# A nanobody against HPr, variant by variant

The target is the phosphocarrier protein HPr from Clostridia.

Target sequence: MREYLYELNDPMGLHARPASLIFMEARKYCCSIEAHWESDKADCKSLLSLMGLGVTGGSVIRFKFDGEDEDAAITGIRAVLEKI

Starting nanobody, numbered sequentially along the chain: EVQLVESGGGVVQPGRSLRLSCAASGFTVSDALMHWVRQAPGKGLEWIGNIKSSGSTRYNPSLKSLVTISRDDSTNTLYLQMNSLRAEDTAIYYCASDGYDYDSPYGPDGGEDYWGKGTLVTVSS

Predicted complex (target, then binder):
Amino acid sequence: MREYLYELNDPMGLHARPASLIFMEARKYCCSIEAHWESDKADCKSLLSLMGLGVTGGSVIRFKFDGEDEDAAITGIRAVLEKI
Amino acid sequence: EVQLVESGGGVVQPGRSLRLSCAASGFTVSDALMHWVRQAPGKGLEWIGNIKSSGSTRYNPSLKSLVTISRDDSTNTLYLQMNSLRAEDTAIYYCASDGYDYDSPYGPDGGEDYWGKGTLVTVSS
């Protein structure tokens, strides 16, 4: 299992645009990819799940990767997150 | 077959309230995580809020004081109450589901998102 902490700077939070970028990248991998914020979590392979997490701007999101291709997944997701 | 059908949209004056309905078939709304999402003309999707199988709700912080999500399990219907409507609330409103118990572990094969076709709300004087 791999983890990555990301601070979301978008003042609108995890709205459709950043959520779509994460979603489209996450679907490339077989491992589980979860976004954790406070006491809630979201499946990064579900756009509704990501937006429904309700993350506000300036929040730190914990991404968790677990599966055979987790190393490729964390690399790909980090690249997407840097563009948000 | 899963279907979500929104209704209750139309033209309303600013400052008024409106309740939208989402009739669900092919699954039980109380077994699912149900969402409302909107899209204003020329804009991206904006998540409004959701209601968990438990009945707990979560809202977009920017809309929290203006909206209420509820459901009627006897009619398998999801509702969105919107108050103090403004011109910027003009949008197509969608109900949607990721189809799974929010409090259980996700599986990649377990979660397909389902969307209604939407209902148009126009806030105009």

Every structure and every change in binding described here comes from computation, not from measurement.

## 1. P108A

The binder's P108, in the CDR3 loop, has no lasting contact with the target. Relative to the parent sequence (the best design so far), P108A makes the predicted interaction neither stronger nor weaker.

Alanine finds no partner either, although the binder's D98 now meets target S49 and its Y102 meets target K41. The proline ring appears dispensable. The edit is not kept.

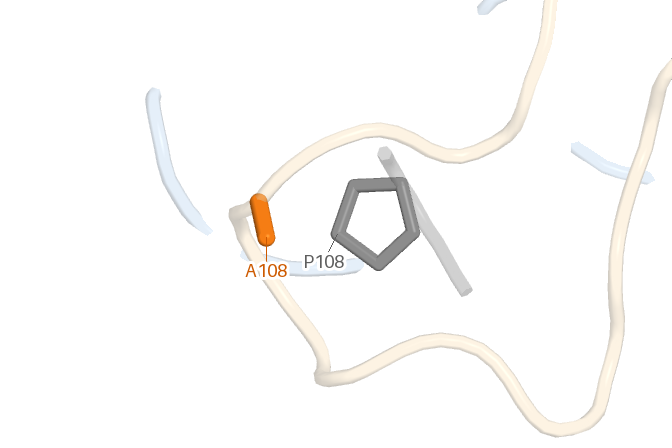
P108A with no target residue near enough to draw, in the close-up colours of gray for the old side chain, orange for the new and blue for the target. Here and below, any dashes link polar atoms that lie close in one sampled model; the text counts only contacts that most of the models share.

## 2. R58Q and Y102E

In CDR2, R58 forms a salt bridge with target D40 and a hydrogen bond to the backbone of target L53, while Y102 in CDR3 has no settled partner. The variant is predicted to leave this binder far less able to bind the target.

No reliable pose emerges. Losing a positive charge beside D40 may be costly, as may adding a negative one, but the two effects cannot be separated. Both edits are dropped.

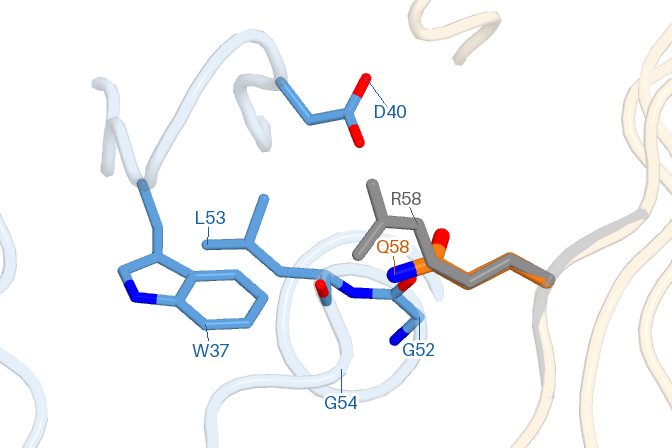
R58Q laid onto the parent's pose, with target W37, D40, G52, L53 and G54.

## 3. S97D

S97, at the base of CDR3, only grazes target L48. The S97D variant is predicted to be about as good a binder as the parent sequence.

Aspartate grazes the same leucine, so this side chain may be too peripheral for the added charge to matter. The parent sequence stays.

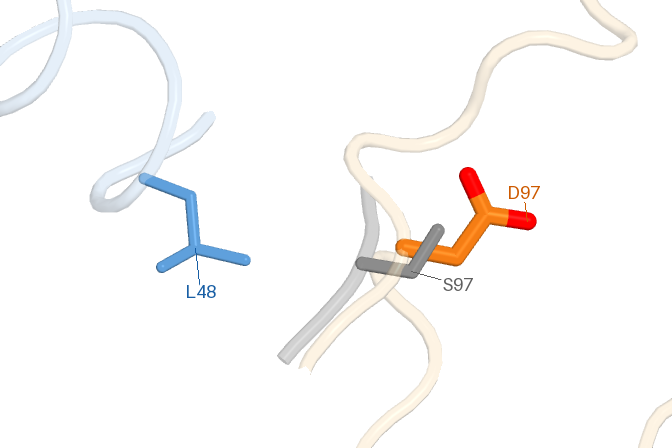
S97D beside target L48.

## 4. Y102G and D113I

Both edits lie in CDR3. Y102 makes no steady contact, whereas D113 hydrogen-bonds to target S46 and rests against target L48. With this pair included, the binder is expected to underperform the parent sequence by a wide margin.

The complex cannot be modelled with confidence. An isoleucine side chain cannot hydrogen-bond, and glycine may loosen the loop, so either could contribute. Neither is retained.

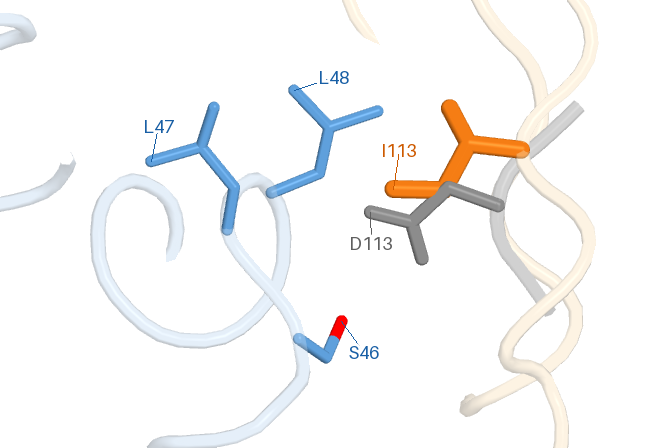
D113I with target S46, L47 and L48.

## 5. D113I

Here binder D113, the partner of target S46 and L48, changes alone. In simulations of the complex, the D113I variant is predicted to bind much less favorably than the parent sequence.

Again the pose is uncertain, and the edit is discarded. D113I is enough for a large predicted loss without Y102G. Although isoleucine might seem a good neighbour for a leucine, hydrophobic contact probably cannot replace the hydrogen bond between carboxylate and serine.

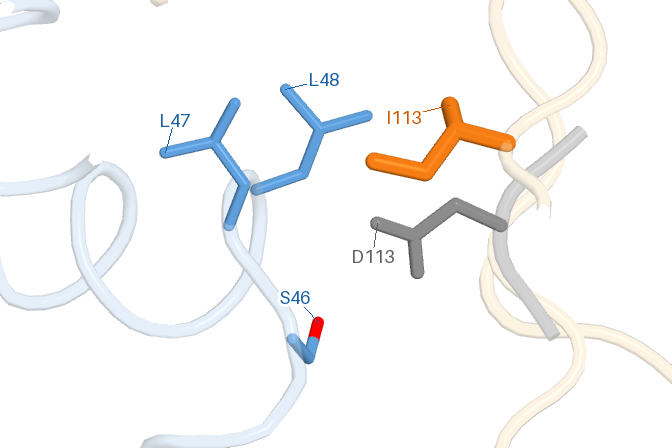
D113I next to target S46, L47 and L48.

## 6. R58Y and Y106N

The binder's R58 engages target D40 and L53, and its Y106, in CDR3, lies against the target's strand residues K41 and D43. Relative to the parent sequence, these edits make the predicted interaction far weaker.

There is no dependable pose to inspect. Tyrosine at 58 cannot form a salt bridge, and asparagine at 106 offers less packing surface than a ring, so both are plausible causes. The parent sequence stands.

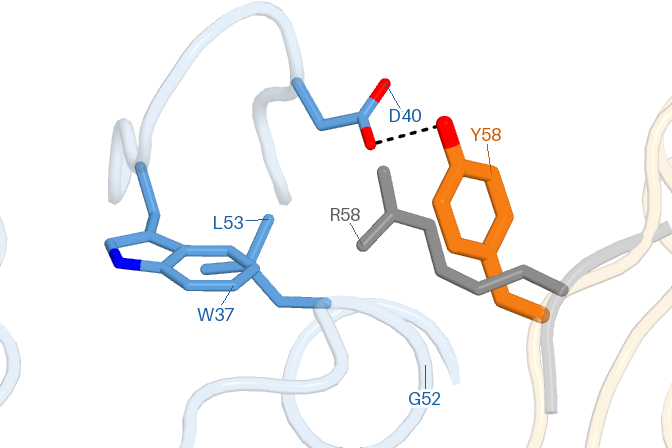
R58Y among target W37, D40, G52 and L53.

## 7. H35N and R58Y

H35, in CDR1, presses against target L48. Its edit accompanies the same replacement of R58, the partner of target D40 and L53. The variant is predicted to leave the binder much less able to bind.

Its placement is unresolved, and both edits are set aside. Every variant so far that removes the charge at 58 fares badly. That suggests the charge matters, though each carries a second edit.

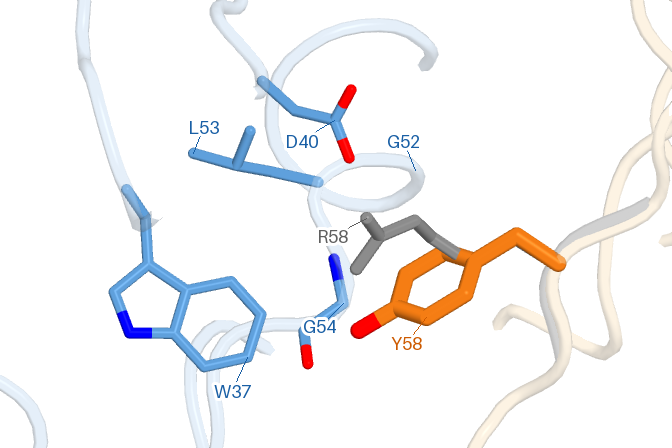
R58Y superimposed on the parent's pose, with target W37, D40, G52, L53 and G54.

## 8. H35W

This time binder H35, which contacts L48 on a target helix, is the only residue edited. The H35W variant is predicted to be a far worse binder than the parent sequence.

No trustworthy set of contacts results. Tryptophan's double ring is considerably larger than histidine's single one and may crowd the space that the leucine occupies. H35 stays.

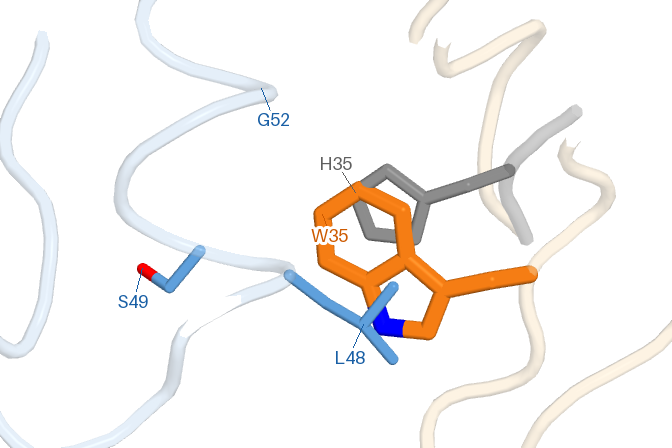
H35W with target L48, S49 and G52.

## 9. S97N and D113G

The binder's S97 brushes target L48, while its D113 lies against that leucine and hydrogen-bonds to target S46. As long as both edits are included, the binder is expected to fall far short of the parent sequence.

The binder has no convincing position on the target. Glycine removes the hydrogen-bonding side chain entirely, and the earlier single edits make D113G the likelier cause, without clearing S97N. Neither goes forward.

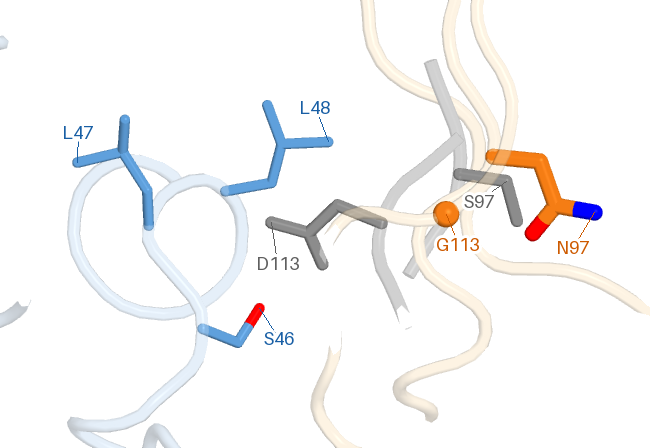
D113G and S97N near target S46, L47 and L48.

## 10. R58K

Binder R58, with its salt bridge to target D40 and hydrogen bond to the target L53 backbone, becomes lysine. In simulations of the complex, the R58K variant is predicted to bind more favorably than the parent sequence.

Lysine preserves both interactions, so these contacts do not explain the gain. Its compact charged tip may fit here better than arginine's broad guanidinium group. R58K becomes part of the parent sequence.

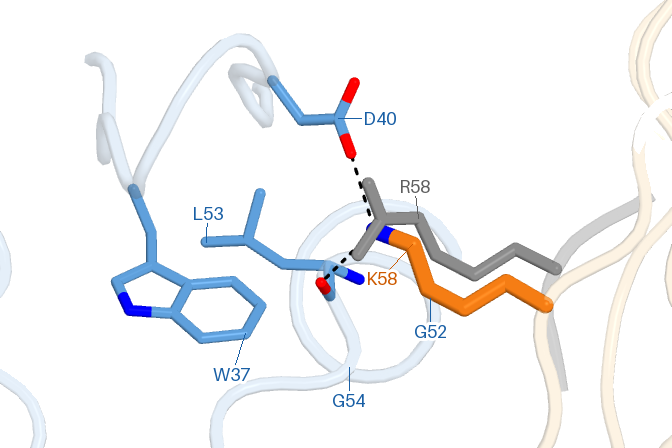
R58K with target W37, D40, G52, L53 and G54.

## 11. D98L and Y102G

In the new parent's CDR3, D98 sits against target L48, and Y102 lies on target D40 and K41, hydrogen-bonding to the latter's backbone. Relative to the parent sequence, the edits make the predicted interaction neither stronger nor weaker.

L98 contacts target L48 and S49, while G102 has no stable partner. Elsewhere, binder P105 reaches target A42 and binder Y106 reaches target E34. The new packing may offset what is lost. Neither edit is adopted.

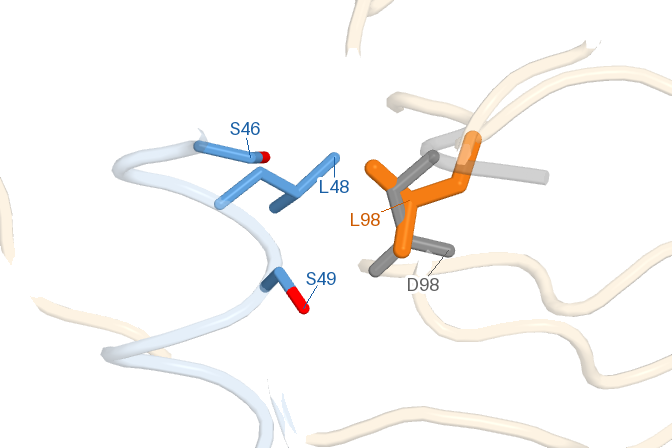
D98L beside target S46, L48 and S49.

## 12. A96P and D98G

A96 and D98, near the start of CDR3, both touch target L48. This variant is predicted to leave the binder far less able to bind the target.

No pose can be assigned reliably. Proline constrains the backbone and removes an amide hydrogen, while glycine adds flexibility, so either might distort the surface that receives L48. Both are dropped.

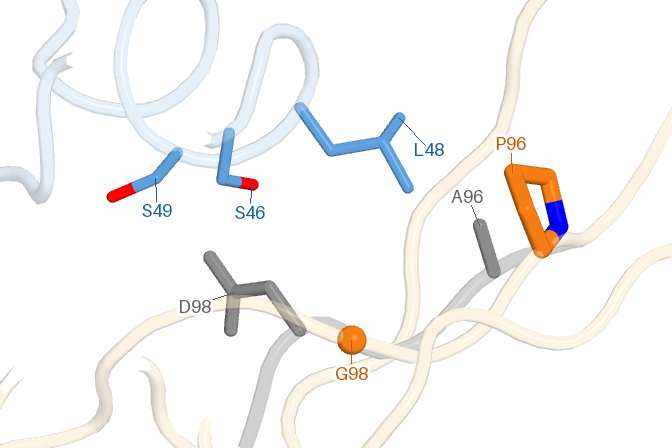
D98G and A96P with target S46, L48 and S49.

## 13. Y106S and P108K

In the current parent, neither Y106 nor P108 of CDR3 holds a steady contact. The variant is predicted to be a better binder than the parent sequence.

S106 only skims target E34 and K41, and K108 has no regular partner. However, the backbones of binder S104 and P105 gain hydrogen bonds to target K41, while binder Y102 loses its bond to that residue's backbone. The benefit may come from a rearranged loop, though neither edit can be credited alone. Both are carried forward.

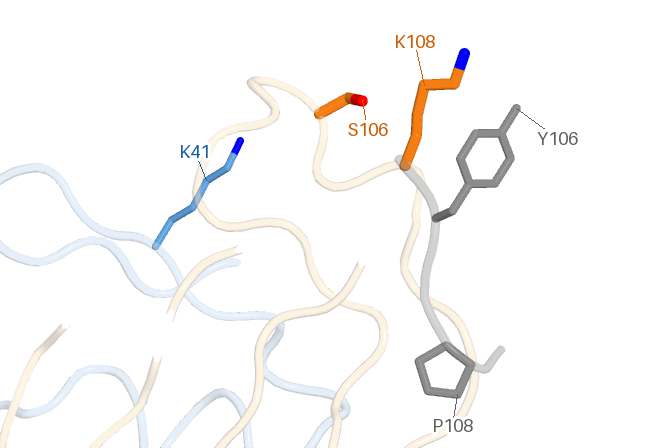
P108K and Y106S with target K41, the old binder laid onto the new pose.

## 14. S97L and S106R

Both binder serines make only glancing contact, S97 with target L48 and S106 with target E34 and K41. With these edits included, the binder is expected to outbind the parent sequence.

L97 still only grazes L48, and R106 lightly touches target S32 and D43. Binder D98 gains a hydrogen bond to target S49, and binder Y100 trades contact with target K41 for S46. Binder W47 loses target G54, and binder S104 loses its bond to K41.

Leucine may reposition the loop's base, and arginine may be attracted to the acidic D43, but their shares are unknown. Both join the parent sequence.

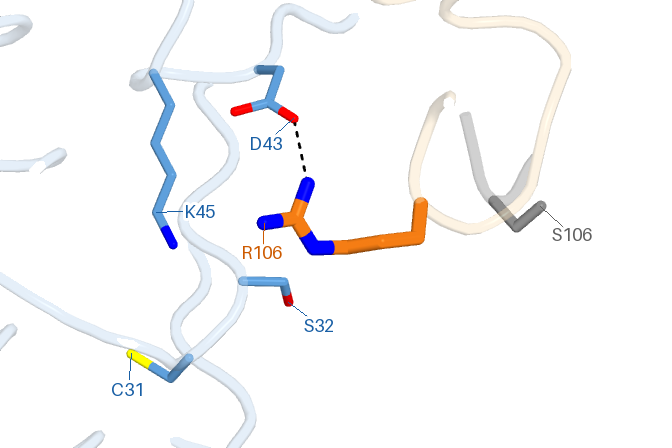
S106R with target C31, S32, D43 and K45, the old binder laid onto the new pose.

## 15. L97S and G107Y

L97, in light contact with target L48, reverts to serine, and G107, a CDR3 residue with no settled partner, becomes tyrosine. In simulations of the complex, this variant is predicted to bind less favorably than the parent sequence.

S97 still brushes L48, and Y107 finds no lasting contact. Binder D98 exchanges its hydrogen bond to target S49 for packing against L48, suggesting a loop shift that either edit could cause. Neither is kept.

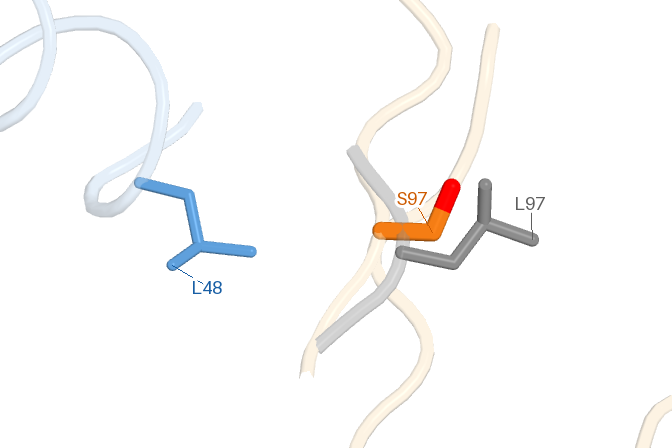
L97S beside target L48.

## 16. R106S and G107Y

Binder R106, which skims target S32 and D43, returns to serine, while the unengaged G107 again becomes tyrosine. Relative to the parent sequence, the pair makes the predicted interaction weaker.

Neither new residue holds a contact. Binder Y100 leaves target S46 to lie against K41 and A42 and hydrogen-bond to E34. The bond from binder D98 to target S49 disappears again, and the added contacts apparently do not compensate. The parent sequence is unchanged.

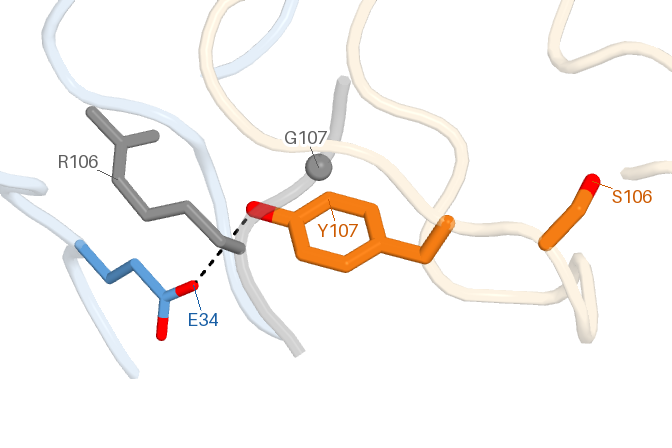
R106S and G107Y with target E34, the old binder overlaid on the new pose.

## 17. G107Y and K108P

Binder G107 becomes tyrosine and K108 reverts to proline; neither old residue touches the target consistently. The variant is predicted to leave this binder less able to bind.

The replacements are likewise unengaged, and binder Y102 gains a hydrogen bond to target E34, so the contacts do not explain the loss. Every G107Y variant ranks below its parent, perhaps because the loop needs glycine's backbone freedom. Each also reverses an adopted edit, however, so the cause remains open. Both edits are dropped.

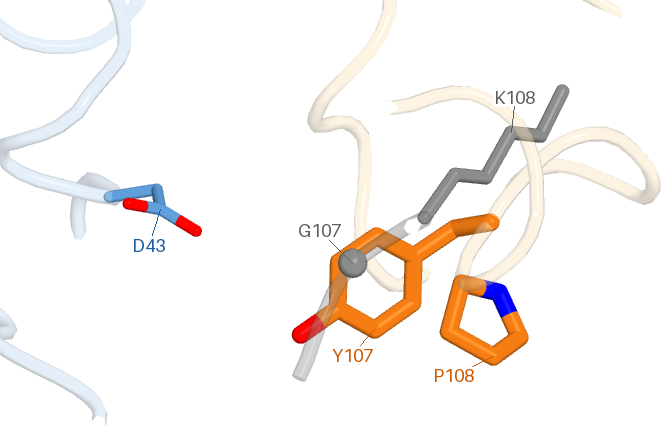
G107Y and K108P with target D43, the old binder superimposed on the new pose.

## The final design

The best design is variant 14, which differs from the start by R58K, S97L, Y106R and P108K. It is predicted to bind far better than the starting nanobody, with moderate confidence in the modelled interface.

Final sequence: EVQLVESGGGVVQPGRSLRLSCAASGFTVSDALMHWVRQAPGKGLEWIGNIKSSGSTKYNPSLKSLVTISRDDSTNTLYLQMNSLRAEDTAIYYCALDGYDYDSPRGKDGGEDYWGKGTLVTVSS

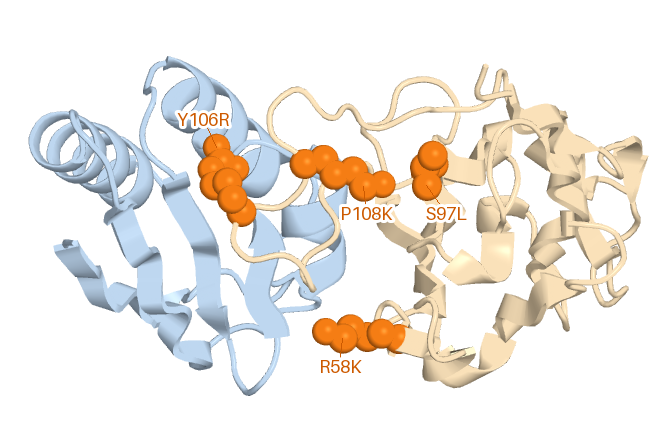
The final complex, with the target pale blue, the binder pale orange and the side chains that differ from the start as orange spheres.

## What this target wants from a binder

The predictions favor a close fit around target L48, supplied by binder H35, A96, D113 and framework W115, with framework W47 covering target M51 and G52. Histidine at 35 and aspartate at 113, which hydrogen-bonds to target S46, are worth preserving: H35W and D113I each cause a large predicted loss alone. The pairing of A96P with D98G is also best avoided.

Opposite target D40, the predictions favor positive charge, provided by binder K52 and K58. Lysine outranks arginine at 58 while keeping the bond to the target L53 backbone. Neutral replacements fare badly, though they are tested only alongside other edits.

In CDR3, the favored combination is L97, R106, G107 and K108. These residues make little direct contact and may instead shape the loop, allowing binder D98 to hydrogen-bond to target S49 and binder Y100 to lie against target D43, K45 and S46. Because the evidence comes from paired edits, the predictions support keeping this combination together and avoiding tyrosine at 107.